The target is the DUF7716 domain-containing protein from Pseudomonas agarici, or possibly one domain of it.

Target sequence: MKKYEKILDLIKENSKIQWDSAIFCNLKSWENEPENCEIIILEGDDELEDLGDIYNHIPKLALSLNVRQLLDIETLRSVIAAQNKVNPKSGVYDYVHAINHYREYDSFFELDPN

Starting nanobody, numbered sequentially rather than by an antibody scheme: QVQLQESGGGLVQAGGSLRLSCAVSGITFSTSWMYWYRQAPGKQRELVAIIFASGGANYADSAKGRFTISRDNTKNTVYLQMDNLKPEDTAVYYCNAYYRARHYWGQGTQVTVSS

All structures and effects on binding described here come from computation, and none has been measured in an experiment.

The first variant, p.Tyr98Phe in the nanobody's CDR3, is predicted to weaken binding relative to the starting design, which serves as the reference. Tyr98 packs against target His97 and hydrogen-bonds to the backbone of target His101. Phenylalanine lacks the hydroxyl and simply rests against both histidines. The drop coincides with the loss of that bond, although this comparison does not establish it as the cause.

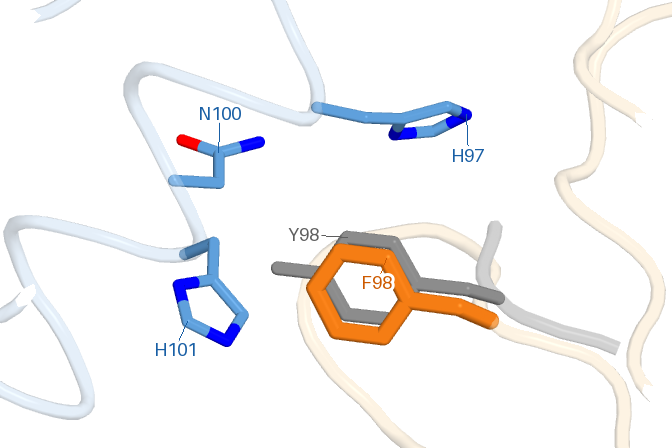
Close-up of p.Tyr98Phe with target His97, Asn100 and His101, showing the old side chain in gray, the new one in orange and target residues in blue. Here and below, any dashes link polar atoms that lie close in one sampled model; the text goes by what most predictions agree on, which may be fewer bonds.

With p.Asn58Tyr in CDR2, computed binding goes down sharply. In the reference, Asn58 hydrogen-bonds to the backbone of target Val86 and lies against target Leu111. The variant cannot be placed on the target with confidence, so its contacts are unknown. A long aromatic side chain probably fits poorly where a short amide reaches the target's main chain.

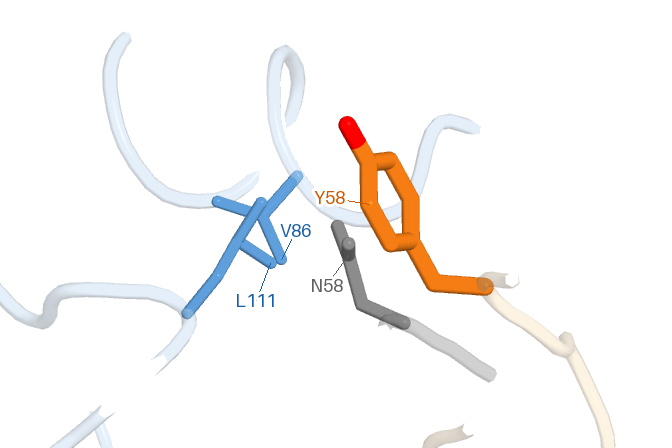
The p.Asn58Tyr mutation beside target Val86 and Leu111.

The CDR1 mutation p.Ser32His scores far below the reference. Ser32 only grazes target His97, and with histidine in its place no reliable complex emerges. A position with so little contact may still have little room, and an imidazole ring could crowd the target or disturb CDR1 itself.

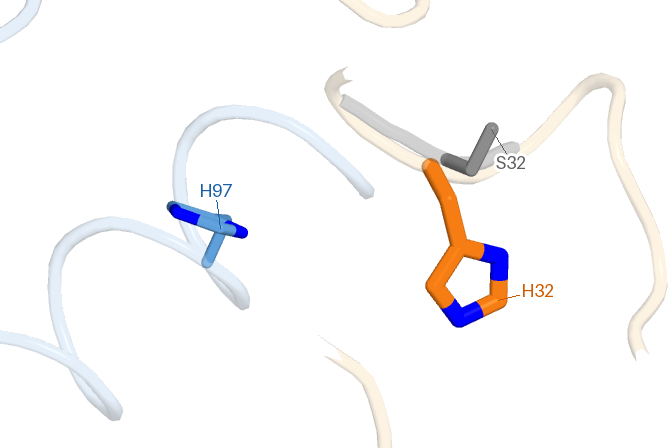
The p.Ser32His mutation with target His97.

Next, p.Gly56Pro in CDR2 leaves predicted binding essentially unchanged. Gly56 makes only glancing contact with target Asn87, whereas the proline ring sits against both Asn87 and Lys89 in a target loop. Extra contact with these polar residues appears to be worth little, and the reference keeps its glycine.

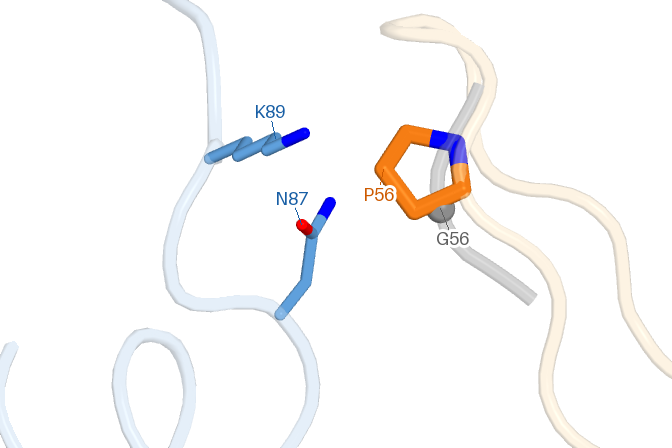
The p.Gly56Pro mutation next to target Asn87 and Lys89.

With p.Ser32Ala, the modelled interface improves, and this variant becomes the reference. Alanine brushes target His97 as lightly as serine does, so the contacts do not explain the gain. Together with the histidine result, it suggests that the position suits a small side chain and has no need of a hydroxyl.

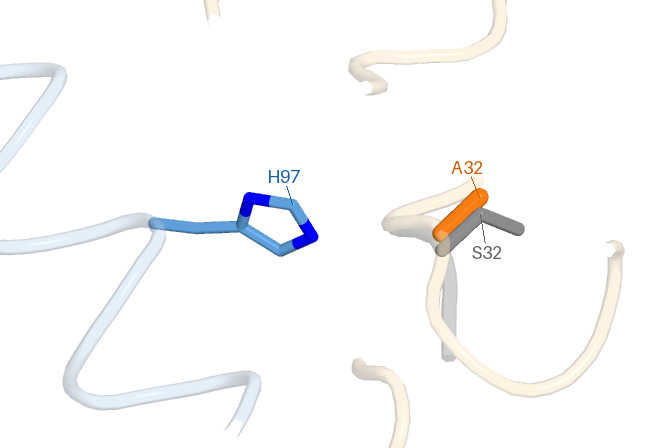
The p.Ser32Ala mutation near target His97.

On the Ala32 background, p.Tyr98Phe again scores below the reference and is not kept. This time Tyr98 has no hydrogen bond to the target to lose, and both rings simply pack against target His97. The contacts offer no reason for the decline, which casts doubt on the lost bond as the explanation for the earlier one.

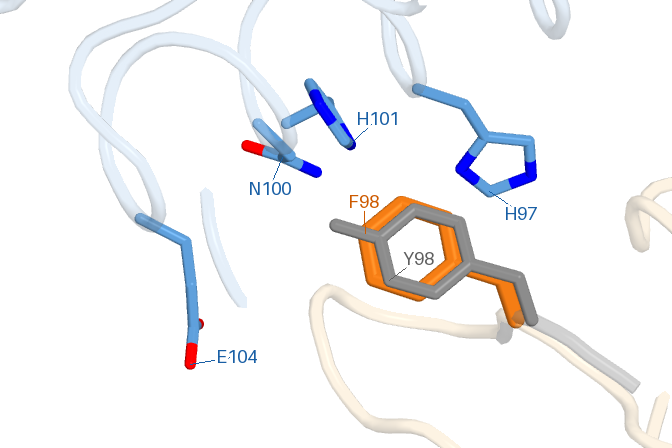
The p.Tyr98Phe mutation with target His97, Asn100, His101 and Glu104.

The CDR1 variant p.Trp33Tyr is predicted to weaken binding greatly. Trp33 lies against target Gln83, Asp94, His97, Ala98 and Phe109, and also hydrogen-bonds to Asp94. With tyrosine, the placement of the nanobody becomes uncertain. Tryptophan combines a broad double ring with an NH donor, and tyrosine's smaller ring and differently placed donor probably cannot reproduce that fit.

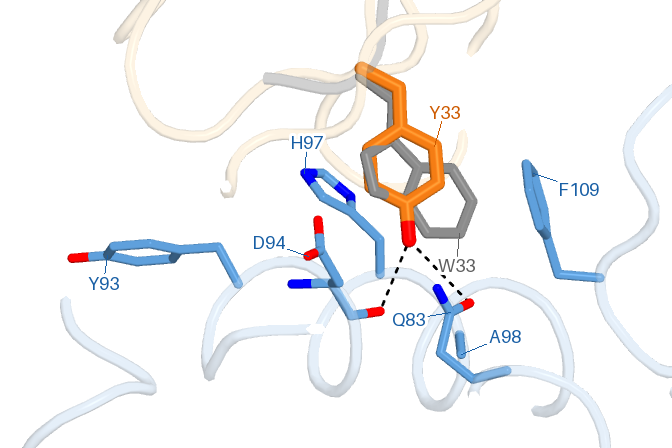
The p.Trp33Tyr mutation among target Gln83, Tyr93, Asp94, His97, Ala98 and Phe109.

With p.Tyr35Leu, also in CDR1, computed binding goes up by a large margin, making this the new reference. Tyr35 packs against target Phe109, which leucine hardly reaches, and the accompanying gains lie in CDR3. There, Tyr98 leaves target His97, meets Phe109 and hydrogen-bonds to target His101, while nanobody Ala101 settles against target Glu104. Elsewhere, nanobody Trp33 loses contact with target Ala98, and nanobody Phe52 with Phe109. The smaller side chain may give its neighbours room to arrange themselves more favourably around the target.

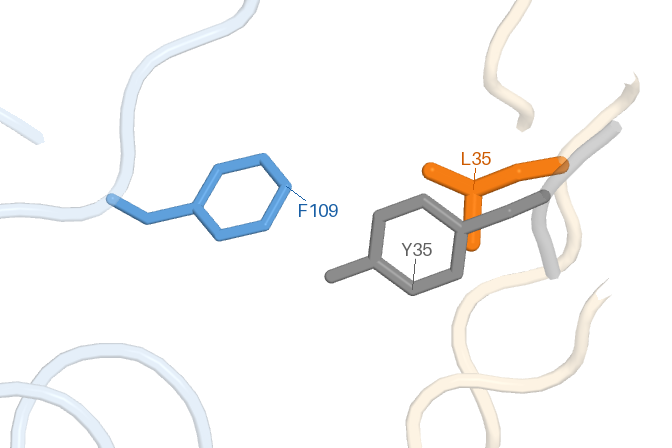
The p.Tyr35Leu mutation beside target Phe109.

The modelled interface deteriorates with p.Trp33Ile. Isoleucine keeps the packing against target His97 and Phe109 but no longer reaches Gln83 or Asp94, and it cannot donate tryptophan's hydrogen bond. The backbone of nanobody Ser54 also loses its bond to Asp94, while nanobody Phe52 regains Phe109. Hydrophobic character alone seems to replace only part of what the indole provides, and Trp33 stays.

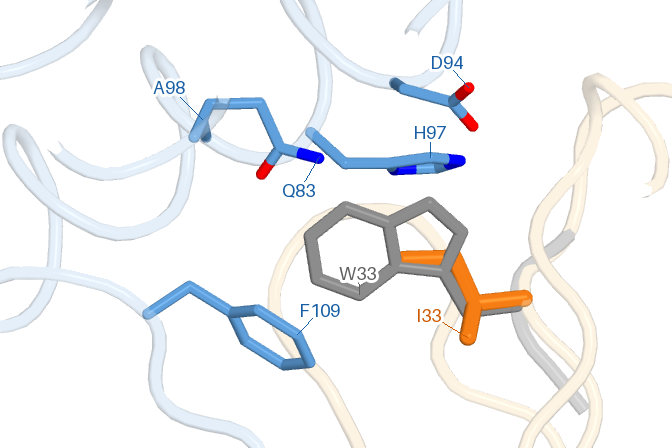
The p.Trp33Ile mutation with target Gln83, Asp94, His97, Ala98 and Phe109.

The variant p.Tyr98Leu scores about level with the reference and is not adopted. Leucine gives up tyrosine's hydrogen bond to target His101 and its packing on His101 and Phe109, and touches target His97 instead. Further along CDR3, Ala101 loses its contact with target Glu104 and its backbone bond to target Tyr105, and Arg102 loses a salt bridge to Glu104. Meanwhile nanobody Leu35, Leu47 and Phe52 close in on Phe109, so hydrophobic gains may roughly offset the polar losses.

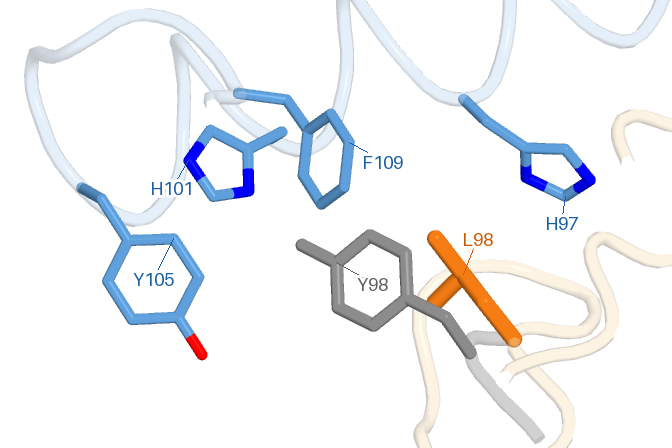
The p.Tyr98Leu mutation with target His97, His101, Tyr105 and Phe109.

Made on the reference carrying Ala32 and Leu35, p.Tyr98Phe is predicted to strengthen binding and is carried forward. Phe98 packs against target His97 and His101, giving up the hydrogen bond to His101 and the contact with Phe109. Nanobody Ala101 and Arg102 lose the same interactions as with Leu98, but Trp33 recovers target Ala98, and Leu35 and Phe52 pack against Phe109.

Unlike leucine, the ring stays against both histidines, which may tip the balance. The background differs from that of the previous p.Tyr98Phe variant only at position 35, so the value of this mutation depends on having leucine there in place of tyrosine.

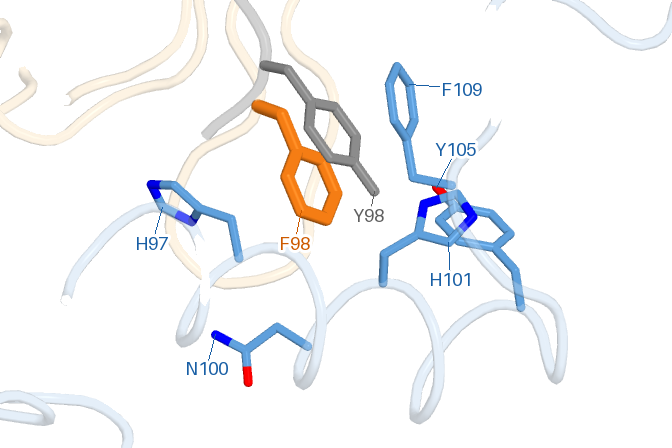
The p.Tyr98Phe mutation with target His97, Asn100, His101, Tyr105 and Phe109.

With p.Ile50Leu in CDR2, computed binding goes down steeply. Ile50 spans target Phe109 and Leu111, whereas leucine touches only Phe109, and nearby nanobody Phe52 also loses its hold on that ring. The two side chains are isomers, so the result points to shape: isoleucine, branching closer to the backbone, seems to fit this hydrophobic target loop much better.

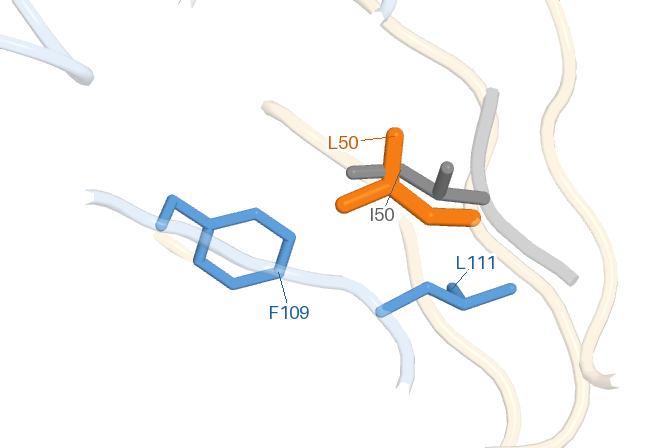
The p.Ile50Leu mutation against target Phe109 and Leu111.

Predicted binding barely moves with p.Gly56Thr. Threonine packs against target Asn87, which glycine scarcely touches, and hydrogen-bonds to it, but nanobody Ser54 loses its bond to the backbone of target Lys89. The exchange may cancel out. As with proline, more contact at this position brings no clear benefit, and Gly56 remains.

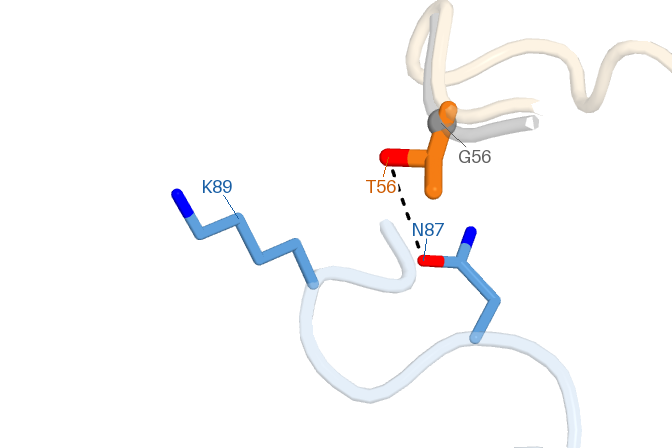
The p.Gly56Thr mutation next to target Asn87 and Lys89.

The modelled interface deteriorates badly with p.Asn58Trp. Asparagine's bond to the backbone of target Val86 and its packing on target Leu111 both disappear, and tryptophan makes no consistent contact in return. The losses spread, as nanobody Leu35 parts from target Phe109, Leu47 from Leu111, and Phe52 from Asp94. Like tyrosine, tryptophan is probably too bulky here and may dislodge the surrounding surface.

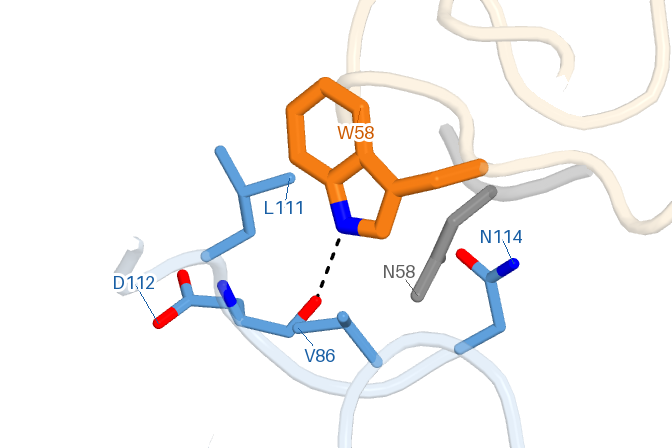
The p.Asn58Trp mutation with target Val86, Leu111, Asp112 and Asn114.

In CDR3, p.Arg100Tyr is predicted to weaken binding. Arg100 hydrogen-bonds to the backbone of target Glu31, while tyrosine instead lies against target Pro34 and His97. Arginine's long, flexible side chain is well suited to reaching a backbone carbonyl, and the new ring contacts apparently do not compensate for losing it.

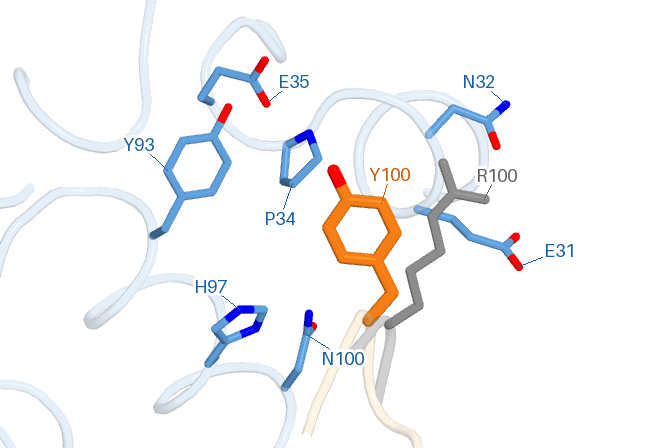
The p.Arg100Tyr mutation with target Glu31, Asn32, Pro34, Glu35, Tyr93, His97 and Asn100.

The CDR2 variant p.Phe52Tyr scores below the reference. Phe52 nestles among target Val86, Asn87, Asp94 and Phe109, but tyrosine retains only Val86 and Asn87. Its hydroxyl finds no hydrogen-bond partner on the target and may push the ring out of a snug position.

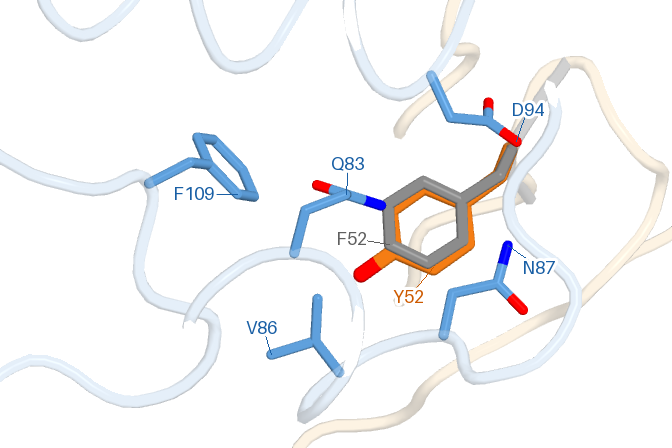
The p.Phe52Tyr mutation among target Gln83, Val86, Asn87, Asp94 and Phe109.

Repeated on the current reference, p.Trp33Tyr again sends computed binding far down. Here too, Trp33 hydrogen-bonds to target Asp94 and packs against Gln83, Asp94, His97, Ala98 and Phe109, and the tyrosine variant yields no dependable model of the complex. The preference for tryptophan survives the changes at nanobody positions 35 and 98.

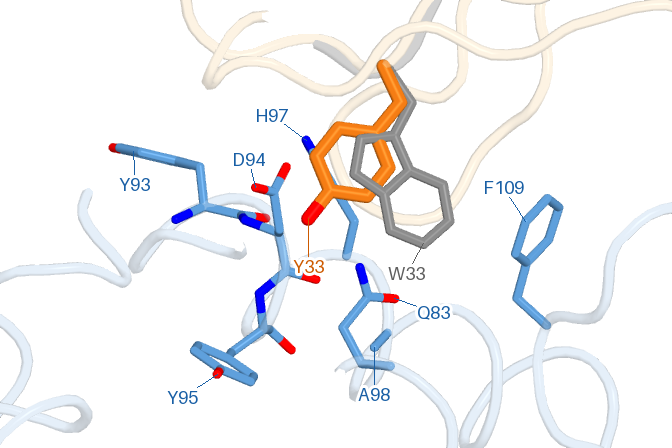
The p.Trp33Tyr variant laid onto the reference's pose, with target Gln83, Tyr93, Asp94, Tyr95, His97, Ala98 and Phe109.

With p.Ala53Lys in CDR2, the modelled interface deteriorates severely. Ala53 hydrogen-bonds to target Asp94 through its backbone, and the lysine variant has no trustworthy bound position. A positive charge near an aspartate might look attractive, but the backbone already lies close to the target, and there is probably no room for so long a side chain.

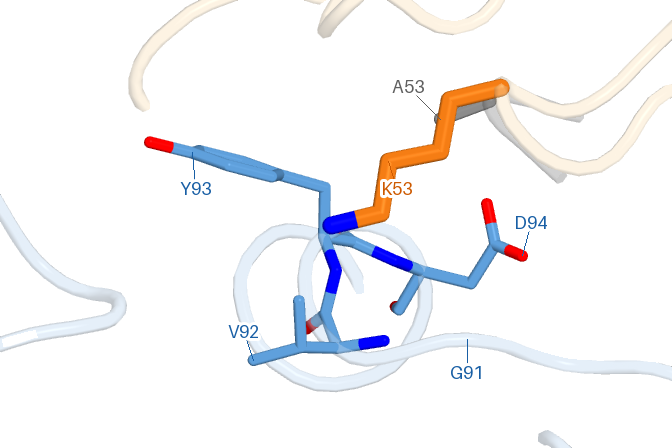
The p.Ala53Lys variant laid onto the reference's pose, with target Gly91, Val92, Tyr93 and Asp94.

The best design overall is p.Ser32Ala/p.Tyr35Leu/p.Tyr98Phe. It has a confidently modelled interface and is predicted to bind far more strongly than the starting nanobody.

Final sequence: QVQLQESGGGLVQAGGSLRLSCAVSGITFSTAWMLWYRQAPGKQRELVAIIFASGGANYADSAKGRFTISRDNTKNTVYLQMDNLKPEDTAVYYCNAFYRARHYWGQGTQVTVSS

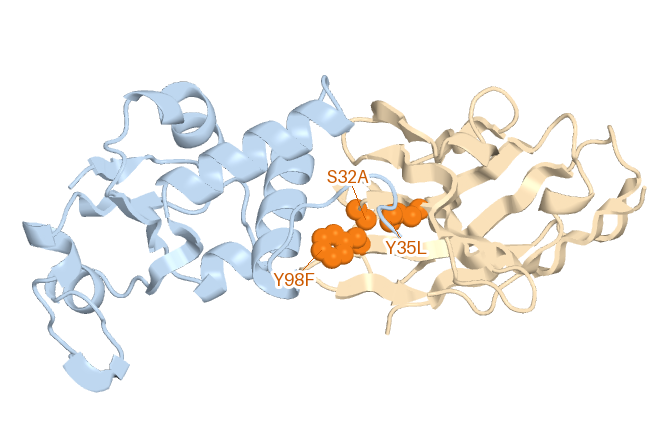
The whole final complex, with the target in pale blue, the nanobody in pale orange and the side chains that differ from the start as orange spheres.

Against this target, the predictions favor a binder that combines close hydrophobic packing with hydrogen bonds around target Asp94. Nanobody Trp33 does both, bonding to Asp94 while bridging helical residues and Phe109 in the target's loop. CDR2 adds bonds to Asp94 from Ala53 and Ser54, and Ser54 also engages target Asn87 and the Lys89 backbone. Target Phe109 and Leu111 are best met by nonpolar side chains of particular shapes: branched Ile50, an unhydroxylated ring at 52 and the compact Leu35, alongside framework Leu47.

Along the target helix bearing His97 and His101, the models prefer a small alanine at nanobody position 32 and phenylalanine at 98, the latter only once Leu35 is present. Asn58 and Arg100 are worth keeping for their bonds to the target backbone at Val86 and Glu31. Position 56 tolerates proline or threonine without a predicted gain.

The predictions argue against bulky side chains at nanobody positions 32, 53 and 58, against replacing Trp33 or Arg100, and against even the conservative swaps to leucine at 50 or tyrosine at 52. They favor fit over added contact, and they reward retesting a mutation once a neighbouring side chain has changed.